Interviewer: What chemical problem does this site on the rhodanese domain-containing protein from Psittacicella pose?

Designer: A binder has to satisfy opposite charges close together, while covering small hydrophobic side chains and exposed loop backbone. The structures and effects on binding discussed here are a prediction model's presumably sensible estimates, and none is a measurement.

Interviewer: The target sequence is: MSRLQQVKTISIQEVTKLLDENANICLFDMRTEDEYIAAHIPGAVHLTAENFHEEAEHFDENTMIIFYCYRGNASKVQALDLMAQGVENVYSMDGGITAWAKEGYQLVTG

The starting nanobody is: QVQLQESGGGLVQAGGSLRLSCAASGSTDNIDRMGWYRQAPGKQREFVAISLYGVLSYAGSVKGRFTISRDNAKNTVYLQMNSLEPEDTAVYYCNVDTARGEYWGQGTQVTVSA

Predicted complex (target, then binder):
Amino acid sequence: MSRLQQVKTISIQEVTKLLDENANICLFDMRTEDEYIAAHIPGAVHLTAENFHEEAEHFDENTMIIFYCYRGNASKVQALDLMAQGVENVYSMDGGITAWAKEGYQLVTG
Amino acid sequence: QVQLQESGGGLVQAGGSLRLSCAASGSTDNIDRMGWYRQAPGKQREFVAISLYGVLSYAGSVKGRFTISRDNAKNTVYLQMNSLEPEDTAVYYCNVDTARGEYWGQGTQVTVSA
């Protein structure tokens, strides 16, 4: 209970700002590959162990690692798991792609 | 708390059409996502089509042949299935996601004969 309550979260508004600023972030989509291909947040990478390791080769101490799922619940678990492994700059996006779509923010295919 | 009533499945020859319907009732405040998944014998359930706040998403295998639509006043989602192929044979499941939980229908069989 207390460890899960210490997860770092980030709002969809903050993520859109970071994307607009071309900030040093890496955004991972935790949904299935088919769902990712059909619609995902611009710039997001589909989360697999291989894709994570490939992106991680380019992380520095300032890279914000951000996970999202449908509603922001599974991504909290993922963020906490990385924190337990010693990764400090990791976040879960609150509300997930559901909140993103509800606000009318851009989604892309591919 | 949300009940789903599916209809429209059945047997059709290849090249034919079917329209599936799924009506949601009960605690239907704040329905975010409505959609369709399918499961063929011996396969894992797969995404077919989703409507999420006006964003319509389709699996690659059905894009261009299937059309999802949603009547928010009736809390009903439809799947118009055209140019059906034997590979579309599956149990089709309605899926509804709300702030309070995710709900699944019992499924409706679609069988496409050669």
């Amino acid at each position: 209970m207390s460890r899960l309550q210490q997860v770092k979260t980030i709002s969809i508004q903050e993520v859109t700002k970071l994307l607009d600023e071309n900030a040093n972030i890496c955004l991972f989509d935790m949904r299935t590959e088919d769902e990712y291909i059909a619609a995902h947040i611009p710039g997001a990478v589909h989360l697999t162990a291989e894709n994570f390791h490939e992106e991680a080769e380019h992380f520095d101490e300032n890279t914000m690692i951000i996970f999202y799922c449908y509603r922001g619940n599974a991504s909290k678990v993922q963020a906490l798991d990385l924190m337990a492994q010693g990764v400090e700059n990791v976040y879960s996006m609150d509300g997930g792609i559901t909140a993103w779509a509800k606000e009318g923010y851009q989604l892309v295919t591919g | 708390q949300v009940q789903l009533q599916e209809s429209g499945g059945g047997l059709v020859q290849a090249g034919g059409s079917l329209r599936l319907s799924c009506a949601a009732s009960g605690s239907t405040d704040n329905i975010d996502r409505m959609g369709w998944y399918r499961q063929a014998p011996g396969k894992q359930r797969e995404f077919v089509a989703i409507s999420l706040y006006g964003v319509l998403s389709y699996a690659g295998s059905v894009k261009g042949r299937f059309t999802i639509s949603r009547d928010n006043a009736k809390n009903t989602v439809y799947l118009q299935m055209n140019s059906l192929e034997p590979e579309d044979t599956a149990v089709y499941y309605c899926n509804v996601d709300t702030a309070r939980g995710e709900y699944w229908g019992q499924g409706t069989q679609v069988t496409v004969s050669a």

With each chain numbered sequentially, how do they meet?

Designer: The binder's D32 in CDR1 and D97 in CDR3 form salt bridges with target R71, and its R33 lies against target Y70. In CDR2, L52, Y53 and V55 cover target T98, A101, K102 and L107. Framework Y37 and F47 meet the target helix carrying D34, E35 and A38.

Interviewer: The first trial makes the binder replacements I50->V and V55->A, both in CDR2. What happens?

Designer: They are predicted to be severely damaging. I50 grazes target E35 and Y70, and V55 rests on target L107. Shortening both may leave too little hydrophobic contact, but the variant has no reliable pose to inspect.

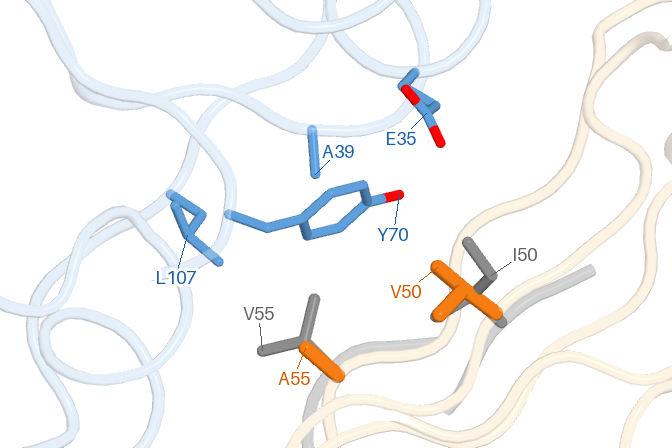
I50->V and V55->A near target E35, Y70 and L107, with old side chains gray, new ones orange and target residues blue. Dashes in these pictures mark polar contacts in a single prediction; the text follows the consensus of the predictions, so the two can differ.

Interviewer: What about V55->I with D97->E?

Designer: That underperforms badly in silico, with no convincing placement. Each side chain gains just one carbon, so the fit against target L107 or the salt bridge to target R71 may be sensitive to shape.

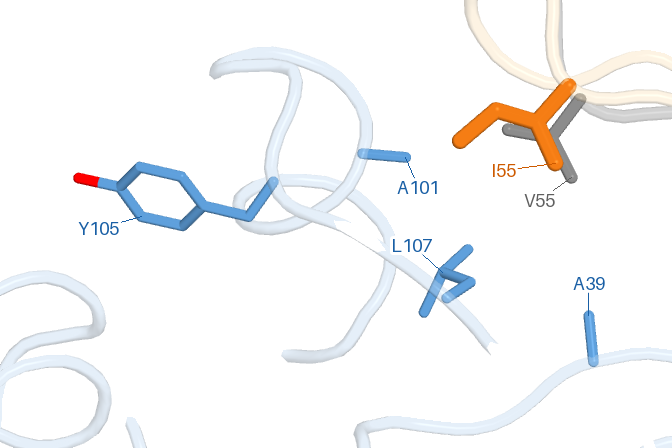
V55->I near target A101, Y105 and L107.

Interviewer: And D32->Q with D97->S?

Designer: The predicted damage is large. Both acids facing target R71 become neutral, which presumably costs the charge pairing, and the complex is no longer modelled with confidence.

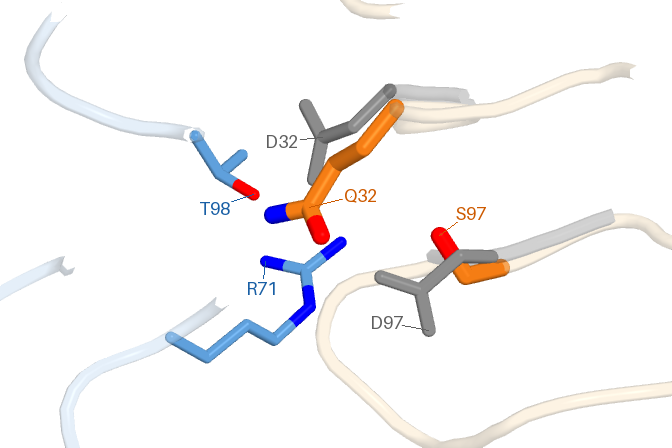
D32->Q and D97->S near target R71 and T98, laid onto the earlier design's pose.

Interviewer: How do Y53->S and V55->L fare?

Designer: Far below the starting design in silico. Serine cannot supply the broad surface that Y53 lays over target A101 and K102, and leucine changes the shape offered to target L107. With no dependable pose, either could be responsible.

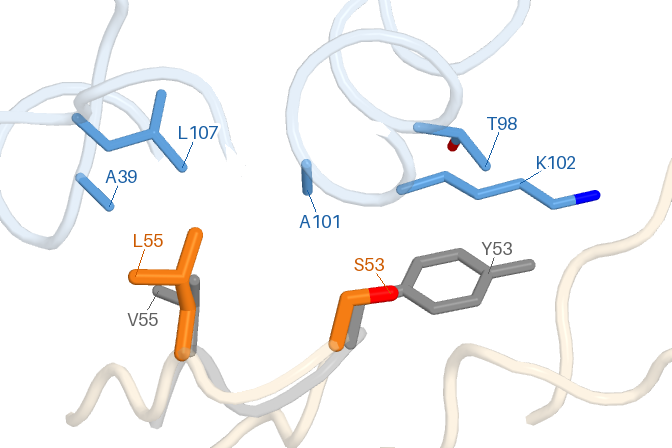
Y53->S and V55->L near target A101, K102 and L107, laid onto the earlier design's pose.

Interviewer: Next, L52->M in CDR2 and A99->E in CDR3?

Designer: This pair is predicted to be advantageous and becomes the current lead. M52 keeps leucine's contacts with target T98 and A101 and also reaches Y70 and I97, plausibly because it is longer and more flexible. E99 brushes target R71, as alanine does, and now K102 too, putting an acid near positive charges. Either replacement may contribute.

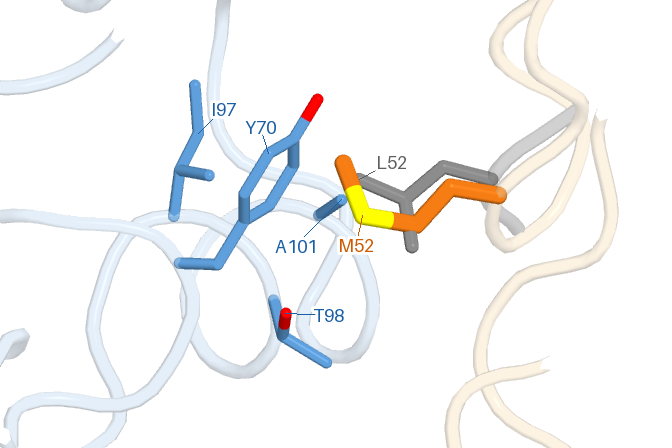
L52->M near target Y70, I97, T98 and A101.

Interviewer: What do I50->M and G54->K do on that background?

Designer: They are predicted to be tolerated, without a gain, so the current lead stays. M50 sits more fully against target Y70 than isoleucine does, and binder S57 settles against target A38. Position 54 makes no lasting contact as glycine or lysine.

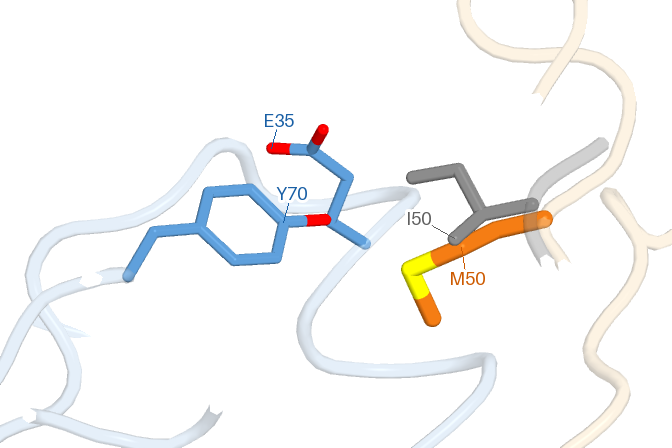
I50->M near target E35 and Y70.

Interviewer: And R33->E with D97->R?

Designer: These are predicted to be highly damaging, leaving the pose uncertain. Arginine at 97 would probably repel target R71, and glutamate is a poor substitute for the long, flat-ended R33 against target Y70.

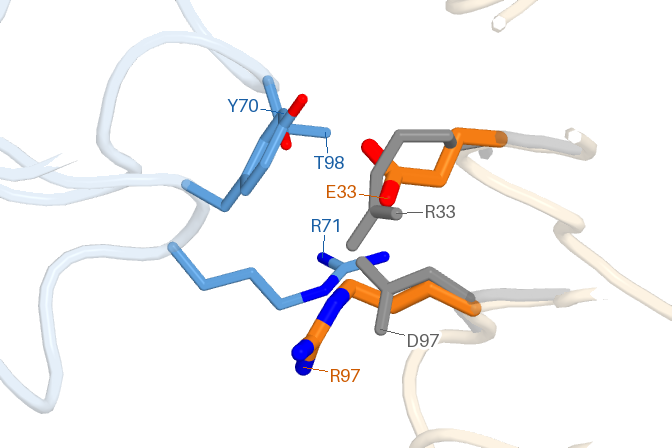
R33->E and D97->R near target Y70 and R71, laid onto the earlier design's pose.

Interviewer: What about R33->Y with Y58->F in CDR2?

Designer: It falls far short in silico, with no trustworthy pose. Y58 only skims target A38, so I suspect the loss of R33 against target Y70, though the trial does not separate them.

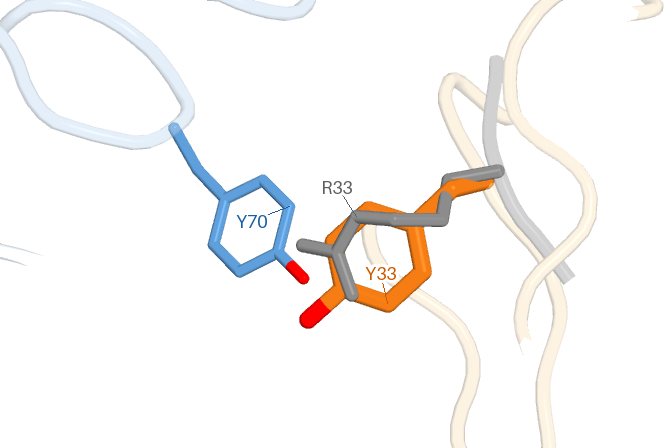
R33->Y near target Y70.

Interviewer: Now I50->M with S57->G, both in CDR2?

Designer: This outperforms the current lead in silico and takes its place. The contacts don't explain it: M50 only grazes target A39 and Y70, G57 grazes A38, and binder D32 and M52 lose some packing. Glycine may let the loop settle differently.

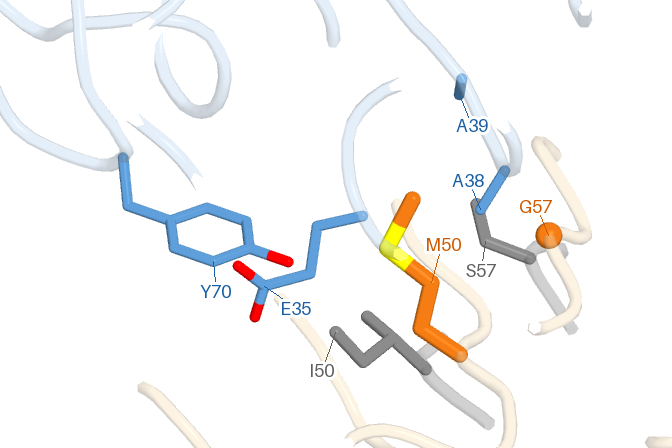
I50->M and S57->G near target E35, A38, A39 and Y70.

Interviewer: What follows from reverting with M52->L and G57->S?

Designer: A large predicted setback. L52 meets target T98 and A101, whereas M52 meets I97 and A101. S57 presses against target A38 and M50 against target Y70, so added contact is no guarantee of improvement. Reach toward target I97, or room at position 57, may matter more.

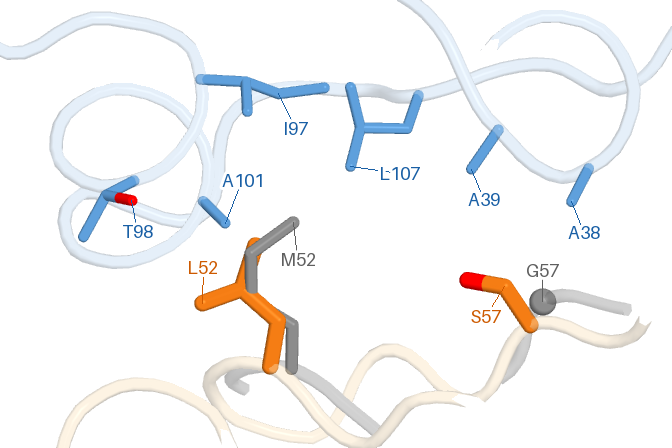
M52->L and G57->S near target A38, I97, T98 and A101.

Interviewer: And L56->I in CDR2 with T98->H in the binder's CDR3?

Designer: The variant underperforms in silico, for reasons the contacts don't reveal. Position 56 still skims target A38, and position 98 keeps its backbone hydrogen bond to target R71.

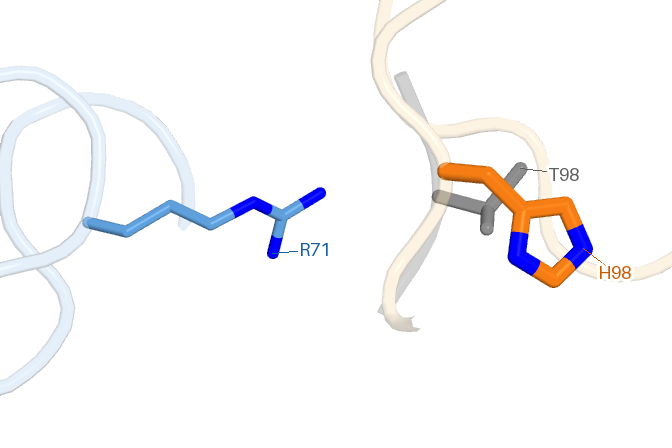
Binder T98->H near target R71.

Interviewer: What about D32->Y and D97->Y?

Designer: They are predicted to be very damaging, and no credible pose emerges. Aromatic rings can stack with arginine, but here they apparently cannot stand in for the salt bridges to target R71.

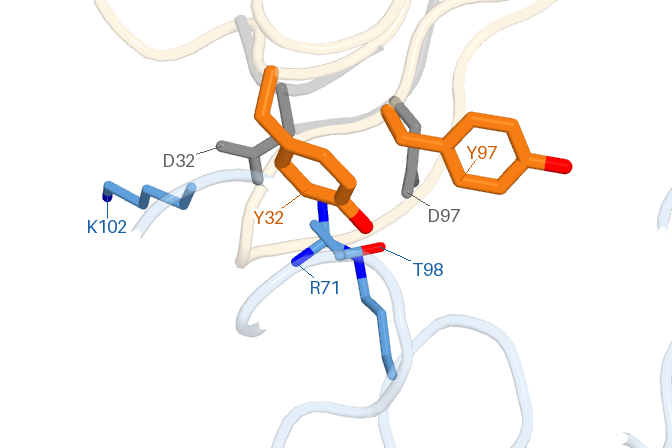
D32->Y and D97->Y near target R71, T98 and K102, laid onto the earlier design's pose.

Interviewer: How about G54->K with V55->Y?

Designer: The combination is predicted to be advantageous and is carried forward as the current lead. Y55 keeps valine's contact with target L107, adds A101, and hydrogen-bonds to the backbone of G104 and Y105. K54, where glycine offers no steady contact, lies against target G104 and bonds to its backbone. Lysine makes no such contact alongside V55, so the tyrosine may help position it.

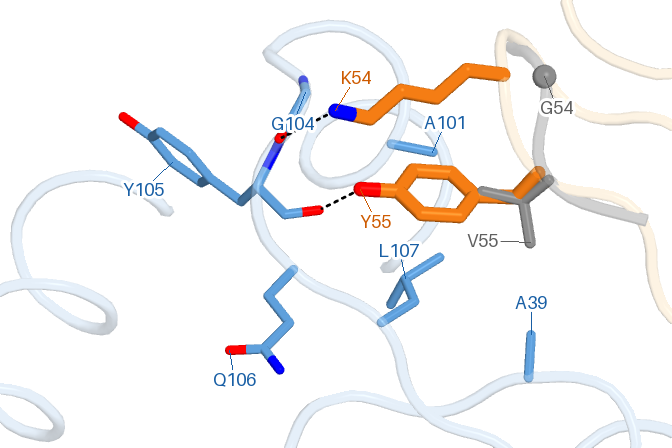
G54->K and V55->Y near target A101, G104, Y105 and L107.

Interviewer: Next, R33->I with Y53->L?

Designer: That underperforms heavily in silico and cannot be placed reliably. Branched aliphatic side chains may fit poorly where arginine meets target Y70 and a ring covers target A101 and K102.

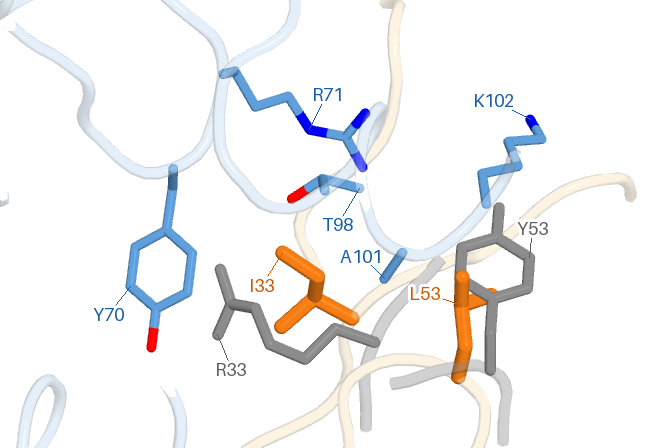
R33->I and Y53->L near target Y70, A101 and K102.

Interviewer: And G57->T with E99->L?

Designer: These are predicted to be damaging. In the current lead E99 forms a salt bridge with target K102, whereas leucine merely brushes target R71. T57 grazes target A38 and A39. Although M52 regains target T98, Y55 loses its bond to target G104 and binder A59 leaves target D34. Both lost charge pairing and a shifted CDR2 could contribute.

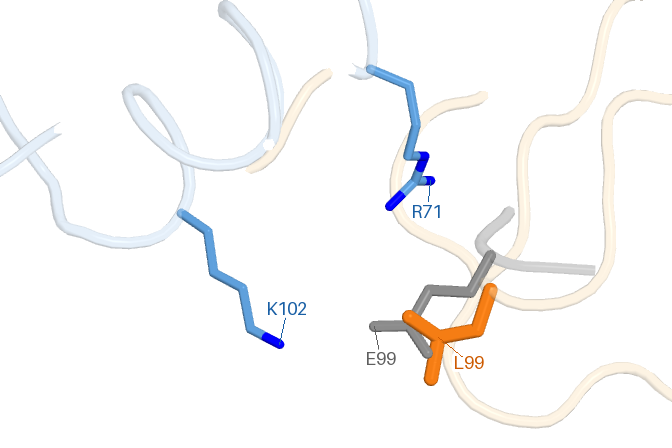
E99->L near target R71 and K102.

Interviewer: What do D32->S and D97->K give?

Designer: Severe predicted damage, with the pose unresolved. Both salt-bridge partners of target R71 are gone, and the lysine likely adds repulsion.

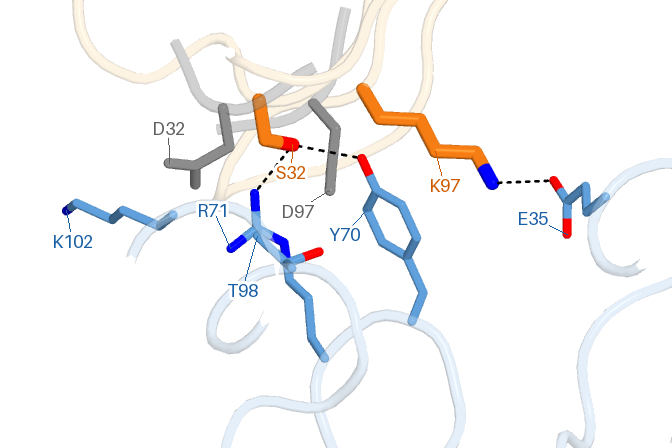
D32->S and D97->K near target Y70, R71 and K102.

Interviewer: What about K54->R with Y58->R?

Designer: It underperforms the current lead in silico. R54 preserves lysine's contacts with target G104, while R58 skims target D34 and A38 as tyrosine does, plus I37. Nothing there clearly accounts for the decline.

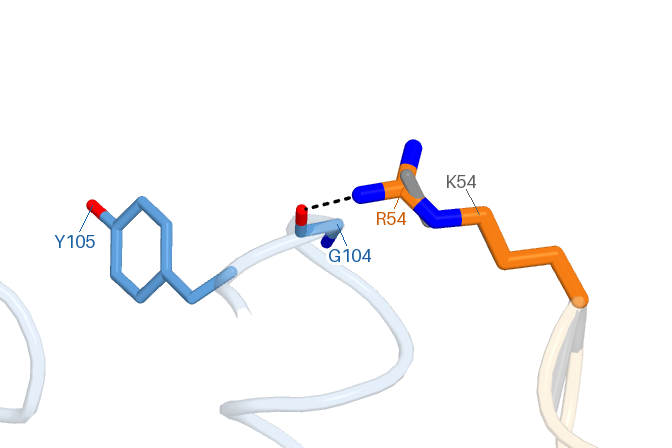
K54->R near target G104 and Y105.

Interviewer: And Y53->H with Y55->H?

Designer: They are predicted to be tolerated, about level with the current lead, which stays. H53 still covers target A101 and K102. H55 keeps target A101, L107 and the bond to Y105's backbone, losing the one to G104, while M52 gains target Y70. Smaller polar rings seem able to do much the same job.

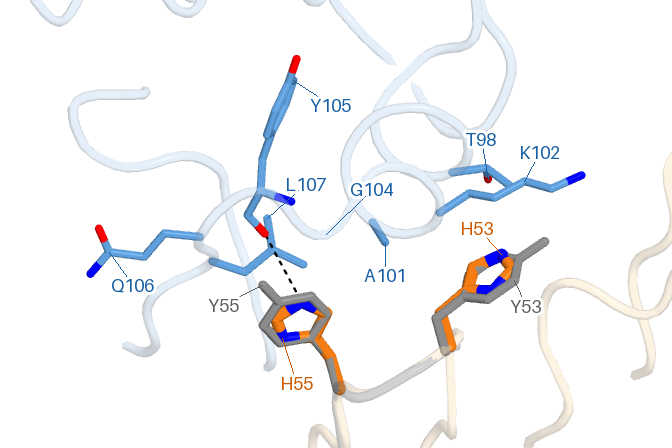
Y53->H and Y55->H near target A101, K102, Y105 and L107.

Interviewer: Which design comes out best overall?

Designer: The one carrying I50->M, L52->M, G54->K, V55->Y, S57->G and A99->E. It far outperforms the start in silico, with a confidently modelled interface.

Its sequence is: QVQLQESGGGLVQAGGSLRLSCAASGSTDNIDRMGWYRQAPGKQREFVAMSMYKYLGYAGSVKGRFTISRDNAKNTVYLQMNSLEPEDTAVYYCNVDTERGEYWGQGTQVTVSA

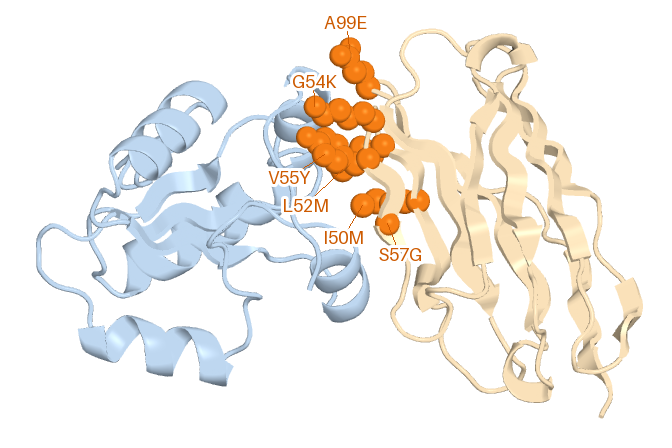
The final complex, with the target pale blue, the binder pale orange and side chains that differ from the start as orange spheres.

Interviewer: What does this target want from a binder?

Designer: The predictions favor acids facing its basic residues: binder D32 and D97 at target R71, and E99 at target K102. They also favor keeping R33 against target Y70. Every variant that changes 32, 33 or 97 fares far worse in silico, although always with a second replacement present.

In CDR2, they favor methionine at 52 reaching target I97, a ring at 53 over target A101 and K102, and a hydrogen-bonding ring at 55 between target L107 and the loop backbone. Tyrosine or histidine serves at both ring positions. K54 adds a bond to target G104, while M50 and G57 accompany a gain without a clear contact explanation. Framework Y37 and F47, never varied, hold the acidic helix.

The predictions argue against removing or reversing the charges around target R71, trading the ring at 53 for a small or aliphatic side chain, and enlarging G57. Even conservative replacements need checking, since retained contacts do not ensure retained predicted binding.